Target, a DUF3846 domain-containing protein from Bacillota: MKVVYVEPNKVAEIRNIDSGLKSMQKVVGGYIEAIYPFSDPVAIICNEEGKINSLELNRGLADDNGDLYEIIAGSFFICLARPDSEDFEGLTDELASKYLEIFKYPEVFMMENRKLVSLKWGKN

Starting minibinder: MSPRQPPRVSLRDEDGRARIVARDRDGNPYPVTTPDDLERLRRAVEAEEGELLVRMVLRLLRAFRR

Backbone model:
């Protein structure tokens, strides 16, 4: 299935992976967690223990005001999760392009005016 | 704007069995071991969120069987 794959400190990329649990665990490096933070029919698949095991901070999730409410630690990917499907599926070209751009550049996290913020880096 | 969390489900494969925990937008945990646990989850959460979480659990179970 076609996914957007995101590593800490790297530009996001498109990959094709198998949809079985063992394949997903290999990609994230441990036990998996599925998160549904978007209105699009997509899921983030990440490492359930990423923060507990002190994996590198990867990308932030922000609300409509641009305020961070979540930081994903470790490698993750984005796949299709249609409401009427019992399977994770490959992204459409439109959704792959959208989420590749959303997560394209690596981020660093810092406190600015007592608020957690992220800065993108690695743009060419 | 409300500081609610996105819905999430985790799966651990232990001794050939799937151990699943769903979490609603308020962070409440719902362990899923049996079919009755799925029905309990559906009843304990708002209808739309409950259907989403049940679907998430079913997708993870399908991935586990592969």

All structures and effects described here are computed predictions and may not reflect real binding.

## Variant 1: L11F, R55I

Would skipping the binder mutations L11F and R55I mean missing an improvement?

Result: No, predicted binding falls below the starting design, which remains the reference. In strand 1, F11 keeps leucine's contact with target L21 and backbone hydrogen bond to I32. In helix 2, I55 trades a salt bridge to target E86 and a hydrogen bond to P83 for packing against S85 and E86. Either mutation could be responsible.

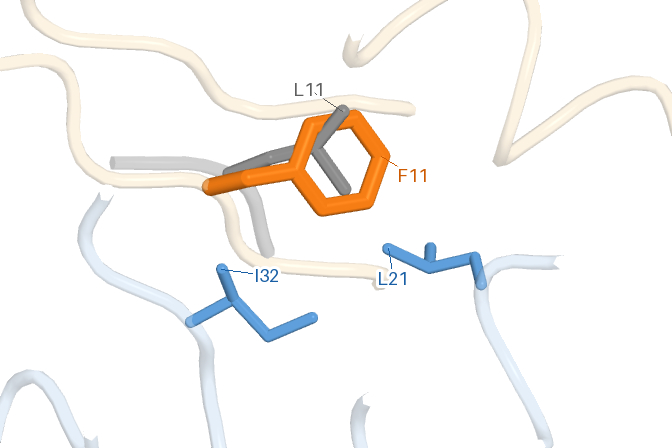
L11F beside target L21 and I32, with the old side chain gray, the new one orange and target residues blue. Throughout, dashed lines are the polar contacts of just the one model drawn; a bond that most other predictions lack is treated as absent in the text.

## Variant 2: D13L

Is D13L, in strand 1, an upgrade?

Result: No, a predicted downgrade. Aspartate touches target L21, pairs with K22 and hydrogen-bonds to Q25. Leucine makes only a backbone hydrogen bond to target Y31, suggesting that a small, charged side chain fits better.

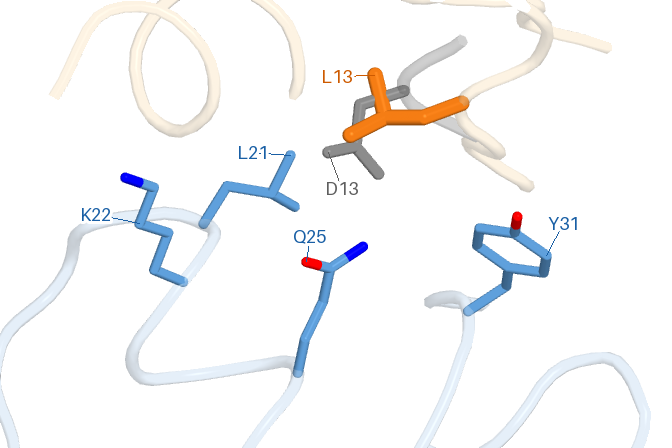
D13L with target L21, K22, Q25 and Y31.

## Variant 3: R12A, L60M, R62Q

Would R12A, L60M and R62Q compromise the binder's hold?

Result: Yes, severely, in the prediction. No reliable bound arrangement emerges. Removing the salt bridges from binder R12 to target E48 and E49, and from binder R62 to target D87, may contribute.

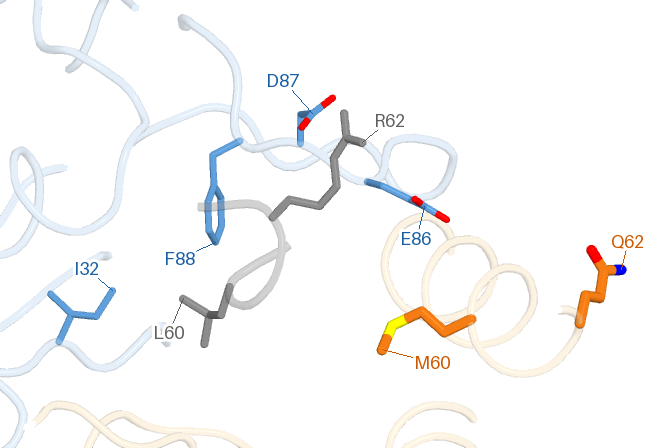
L60M and R62Q overlaid on the reference pose, near target I32, E86, D87 and F88.

## Variant 4: R12H, D13L, A63G

Are R12H, D13L and A63G predicted to strengthen or weaken binding?

Result: Predicted to weaken it greatly, leaving the binder's placement uncertain. D13L is unfavorable alone, histidine probably cannot sustain R12's salt bridges, and glycine may loosen helix 2.

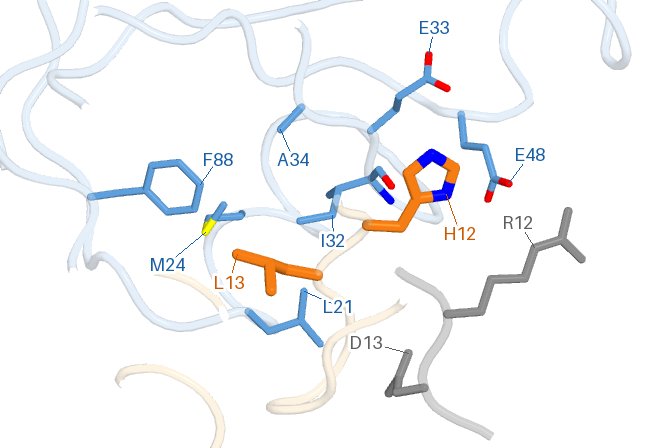
D13L and R12H overlaid on the reference pose, with target residues including L21, I32 and E48.

## Variant 5: A63L

I'm tempted to drop A63L from the panel. Would I miss a better binder?

Result: Yes, it is predicted to bind better and becomes the reference. Near the end of helix 2, alanine offers only a backbone hydrogen bond to target L21. Leucine nestles against target G20, L21, M24 and F88. Covering this hydrophobic patch apparently outweighs the contacts lost at binder D13 and L60.

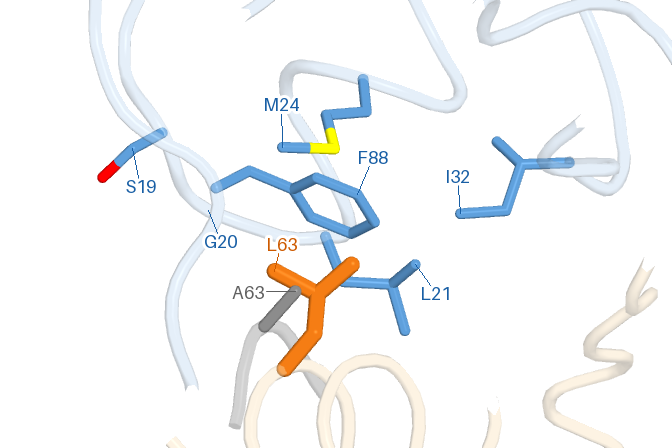
A63L among target G20, L21, M24 and F88.

## Variant 6: S10Y, M56A

Is S10Y with M56A an upgrade?

Result: No, a steep predicted downgrade, with no dependable pose. Tyrosine may crowd the spot where binder S10 hydrogen-bonds to target E48, while alanine shortens a side chain resting on target Y36.

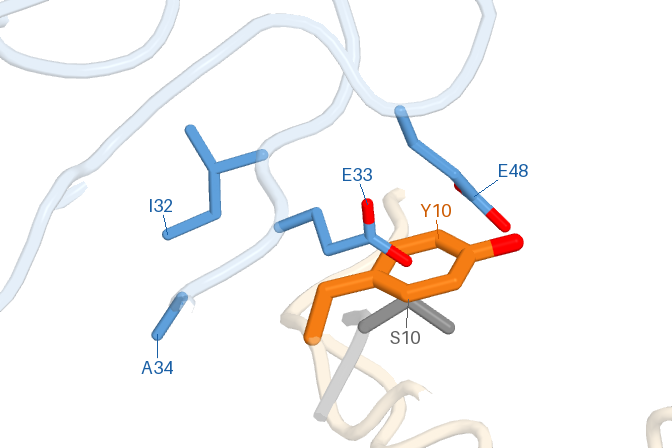
S10Y overlaid on the reference pose, near target I32, E33, A34 and E48.

## Variant 7: R62L

Would R62L, in helix 2, compromise the hold?

Result: Yes, the modelled hold is far weaker. Arginine lies against target E86 and forms a salt bridge with D87. Leucine may suit this acidic loop poorly, though its own contacts cannot be trusted.

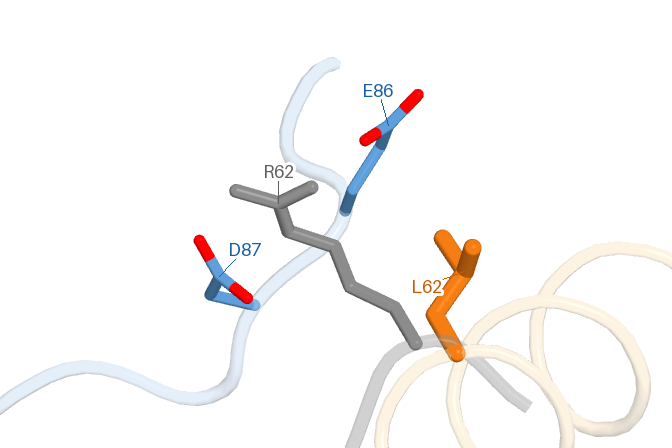
R62L beside target E86 and D87.

## Variant 8: D26A

Does D26A strengthen or weaken predicted binding?

Result: Neither; predicted binding stays about the same, and the reference stands. This binder loop position has no lasting target contact with either side chain.

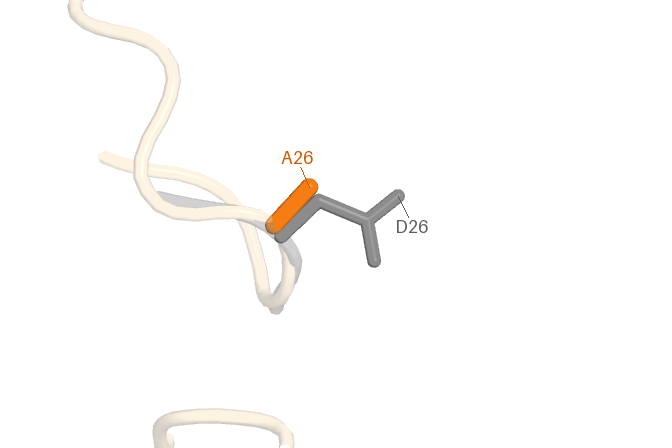
D26A, with no target residue near enough to draw.

## Variant 9: T33R, R40A, L60M

Would discarding T33R, R40A and L60M mean missing a better binder?

Result: Yes, predicted binding improves, and all three join the reference. Binder positions 33, in a loop, and 40, in helix 1, make no steady target contact before or after. Position 60 moves from target F88 to I32 and A34. Flexible methionine may fit that strand well, but its effect is not isolated.

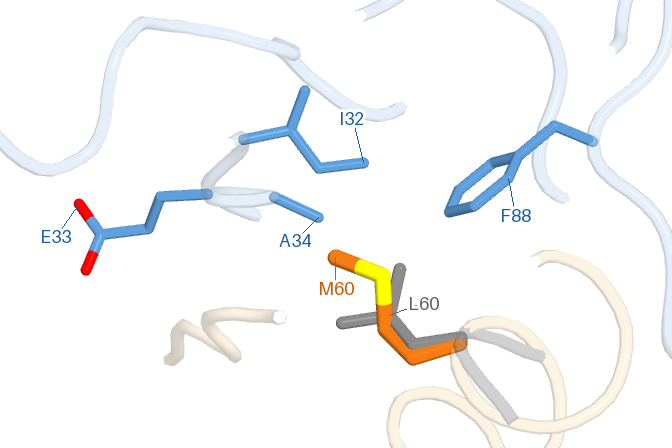
L60M with target I32, E33, A34 and F88.

## Variant 10: R66K

Is R66K, at the binder's tail, an upgrade?

Result: No, more of a predicted sidegrade, and it is not kept. Lysine preserves the salt bridge to target D87 but loses the hydrogen bonds to S19, which seem dispensable.

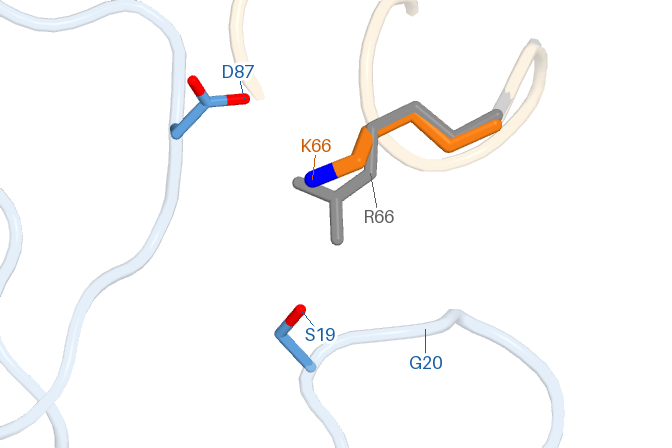
R66K near target S19, G20 and D87.

## Variant 11: R62F

Would R62F compromise the hold?

Result: Unlikely; the predicted hold is about the same, and the reference keeps R62. Phenylalanine loses the salt bridge to target D87 but still leans on E86. Lost charge alone therefore seems not to explain R62L, although the reference has since changed.

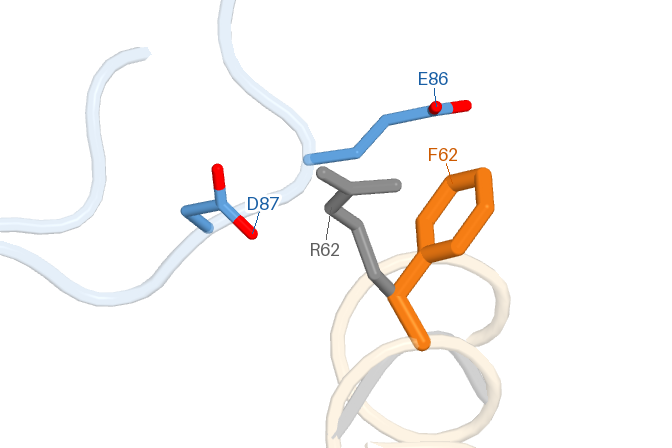
R62F beside target E86 and D87.

## Variant 12: P6F, D13W, R66S

Do P6F, D13W and R66S strengthen or weaken binding?

Result: They are predicted to weaken it sharply, with no clear pose. In the reference, binder P6 sits against target I35, P37 and Y69, while binder D13 bonds through its backbone to target Y31. Large rings may fit poorly there, and S66 cannot keep the salt bridge to target D87.

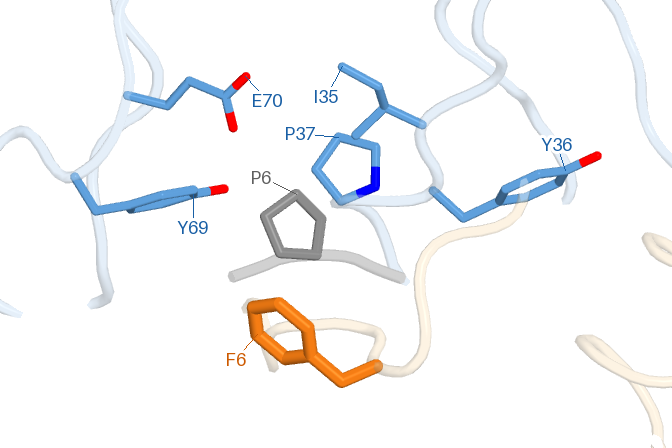
P6F overlaid on the reference pose, near target I35, P37 and Y69.

## Variant 13: D13Y

If I drop D13Y, do I miss a better binder?

Result: No, drop it; predicted binding declines steeply and the pose becomes uncertain. Since D13 now makes only a backbone hydrogen bond to target Y31, the contacts do not explain so large a loss.

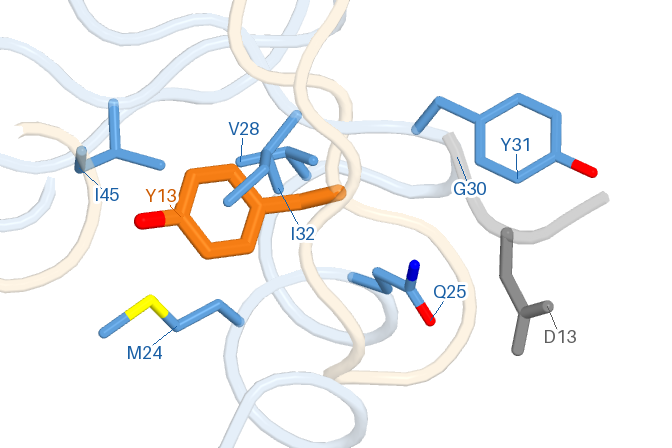
D13Y overlaid on the reference pose, with target residues including Q25, Y31 and I32.

## Variant 14: M56F, R59L, R66H

Is combining M56F, R59L and R66H an upgrade?

Result: No, a major predicted downgrade, without a trustworthy pose. Binder R59, in helix 2, hydrogen-bonds to target Y36 and the backbone of A81, R82 and S85. Leucine's side chain cannot do this, a plausible cause, though the other mutations may contribute.

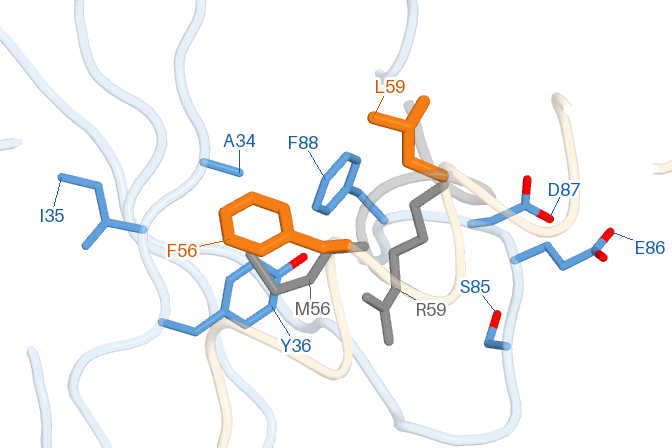
R59L and M56F overlaid on the reference pose, near target Y36 and S85 through F88.

## Variant 15: M60F

Would M60F, in helix 2, compromise the hold?

Result: Yes, the predicted hold weakens. Phenylalanine keeps contact with target I32 and A34 and adds E33 and F88, but binder R66 loses its salt bridge to target D87. The rigid ring may fit less comfortably despite touching more.

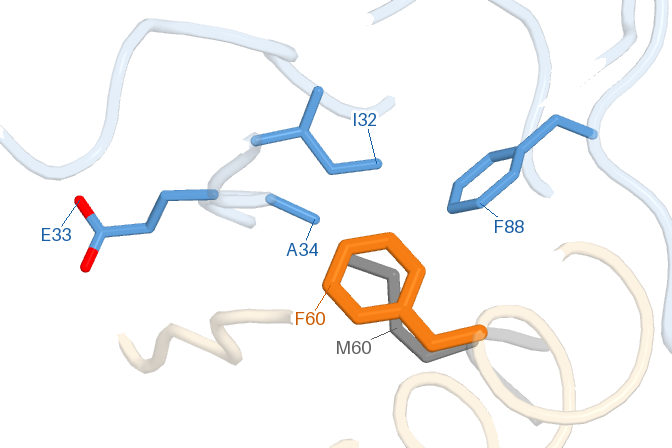
M60F with target I32, E33, A34 and F88.

## Variant 16: R55M

Does R55M strengthen or weaken binding?

Result: It is predicted to strengthen it and enters the reference. By now R55 only grazes target P83. Methionine lies against target E86, as binder L58 now does, and binder P7 settles against target Y36. Closer packing may explain the gain.

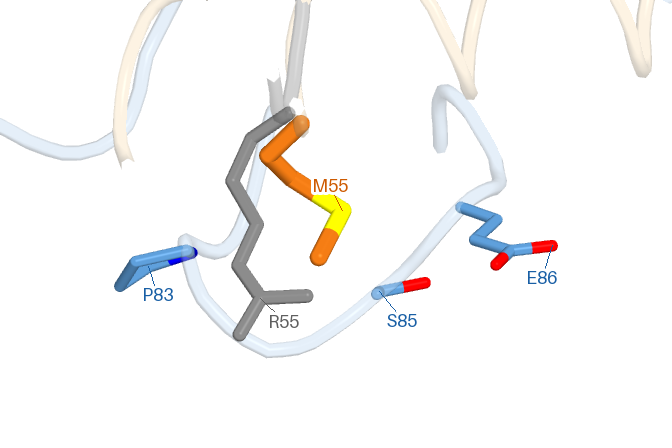
R55M beside target P83, S85 and E86.

## Variant 17: Q5L

Would leaving out Q5L mean missing a better binder?

Result: No, predicted binding is about the same, so Q5 stays. In the binder's opening loop, glutamine has no steady partner and leucine merely brushes target Y69. Contact changes elsewhere bring no clear benefit.

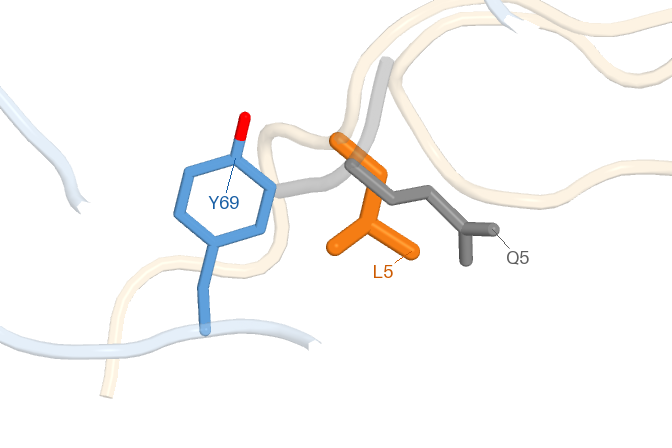
Q5L near target Y69.

## Variant 18: D13M

Is D13M an upgrade?

Result: No, a large predicted downgrade. Aspartate's faint contact with target Y31 disappears, the binder shifts, and its S10 and R12 lose a hydrogen bond and packing, respectively, with target E48. D13 may help position strand 1.

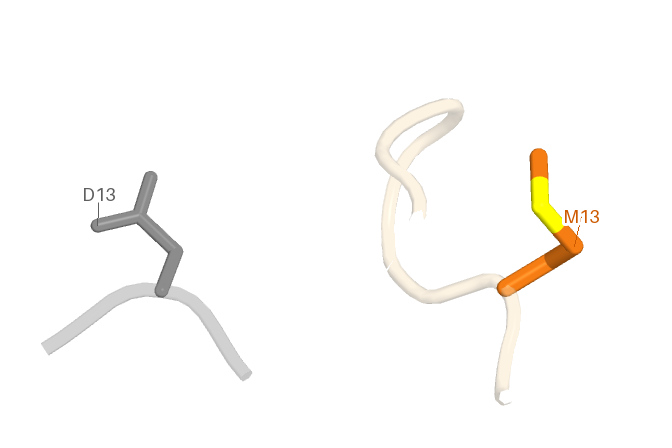
D13M with the old binder overlaid on the new pose and no target residue near enough to draw.

## Variant 19: M56G, R66Q

Would M56G and R66Q compromise the hold?

Result: Unlikely; the hold is predicted to tighten, and both are kept. Position 56's packing with target Y36 and position 66's salt bridge to target D87 both fade to glancing contacts. Meanwhile binder L52 reaches target Y36, and binder M55 reaches target S85. Helix 2 may settle differently, but neither mutation can be credited alone.

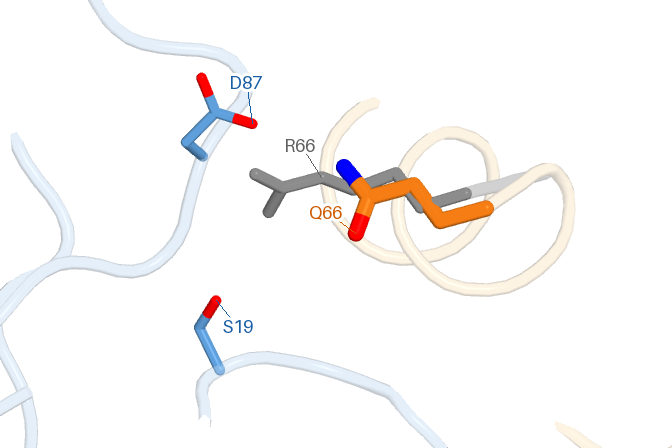
R66Q near target S19 and D87.

## What the target wants

The best design carries T33R, R40A, R55M, M56G, L60M, A63L and R66Q, and is predicted to bind far better than the start: MSPRQPPRVSLRDEDGRARIVARDRDGNPYPVRTPDDLEALRRAVEAEEGELLVMGVLRMLRLFRQ

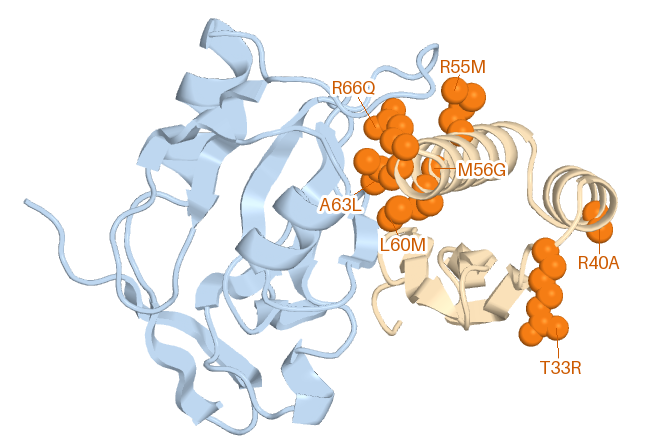
The final complex, with the target pale blue, the binder pale orange and mutated side chains as orange spheres.

The predictions favor a binder whose backbone at P7, V9 and L11 pairs with target Y36, A34 and I32. Alongside, binder R8 meets target E33 and E70 with positive charge, binder R12 does the same for target E48 and E49, and the binder's small, polar S10 bonds to target E48.

On helix 2, they favor leucine at 63 for the target's L21, M24 and F88 patch, and methionine at 55 against target E86. The best design also keeps R59 and R62 for the target's acidic loop, and methionine beats phenylalanine at 60.

The predictions argue against hydrophobic or aromatic replacements for binder D13 and against leucine at 62. Replacing binder P6, S10, R12 or R59 also looks risky, though that evidence comes only from combined mutations.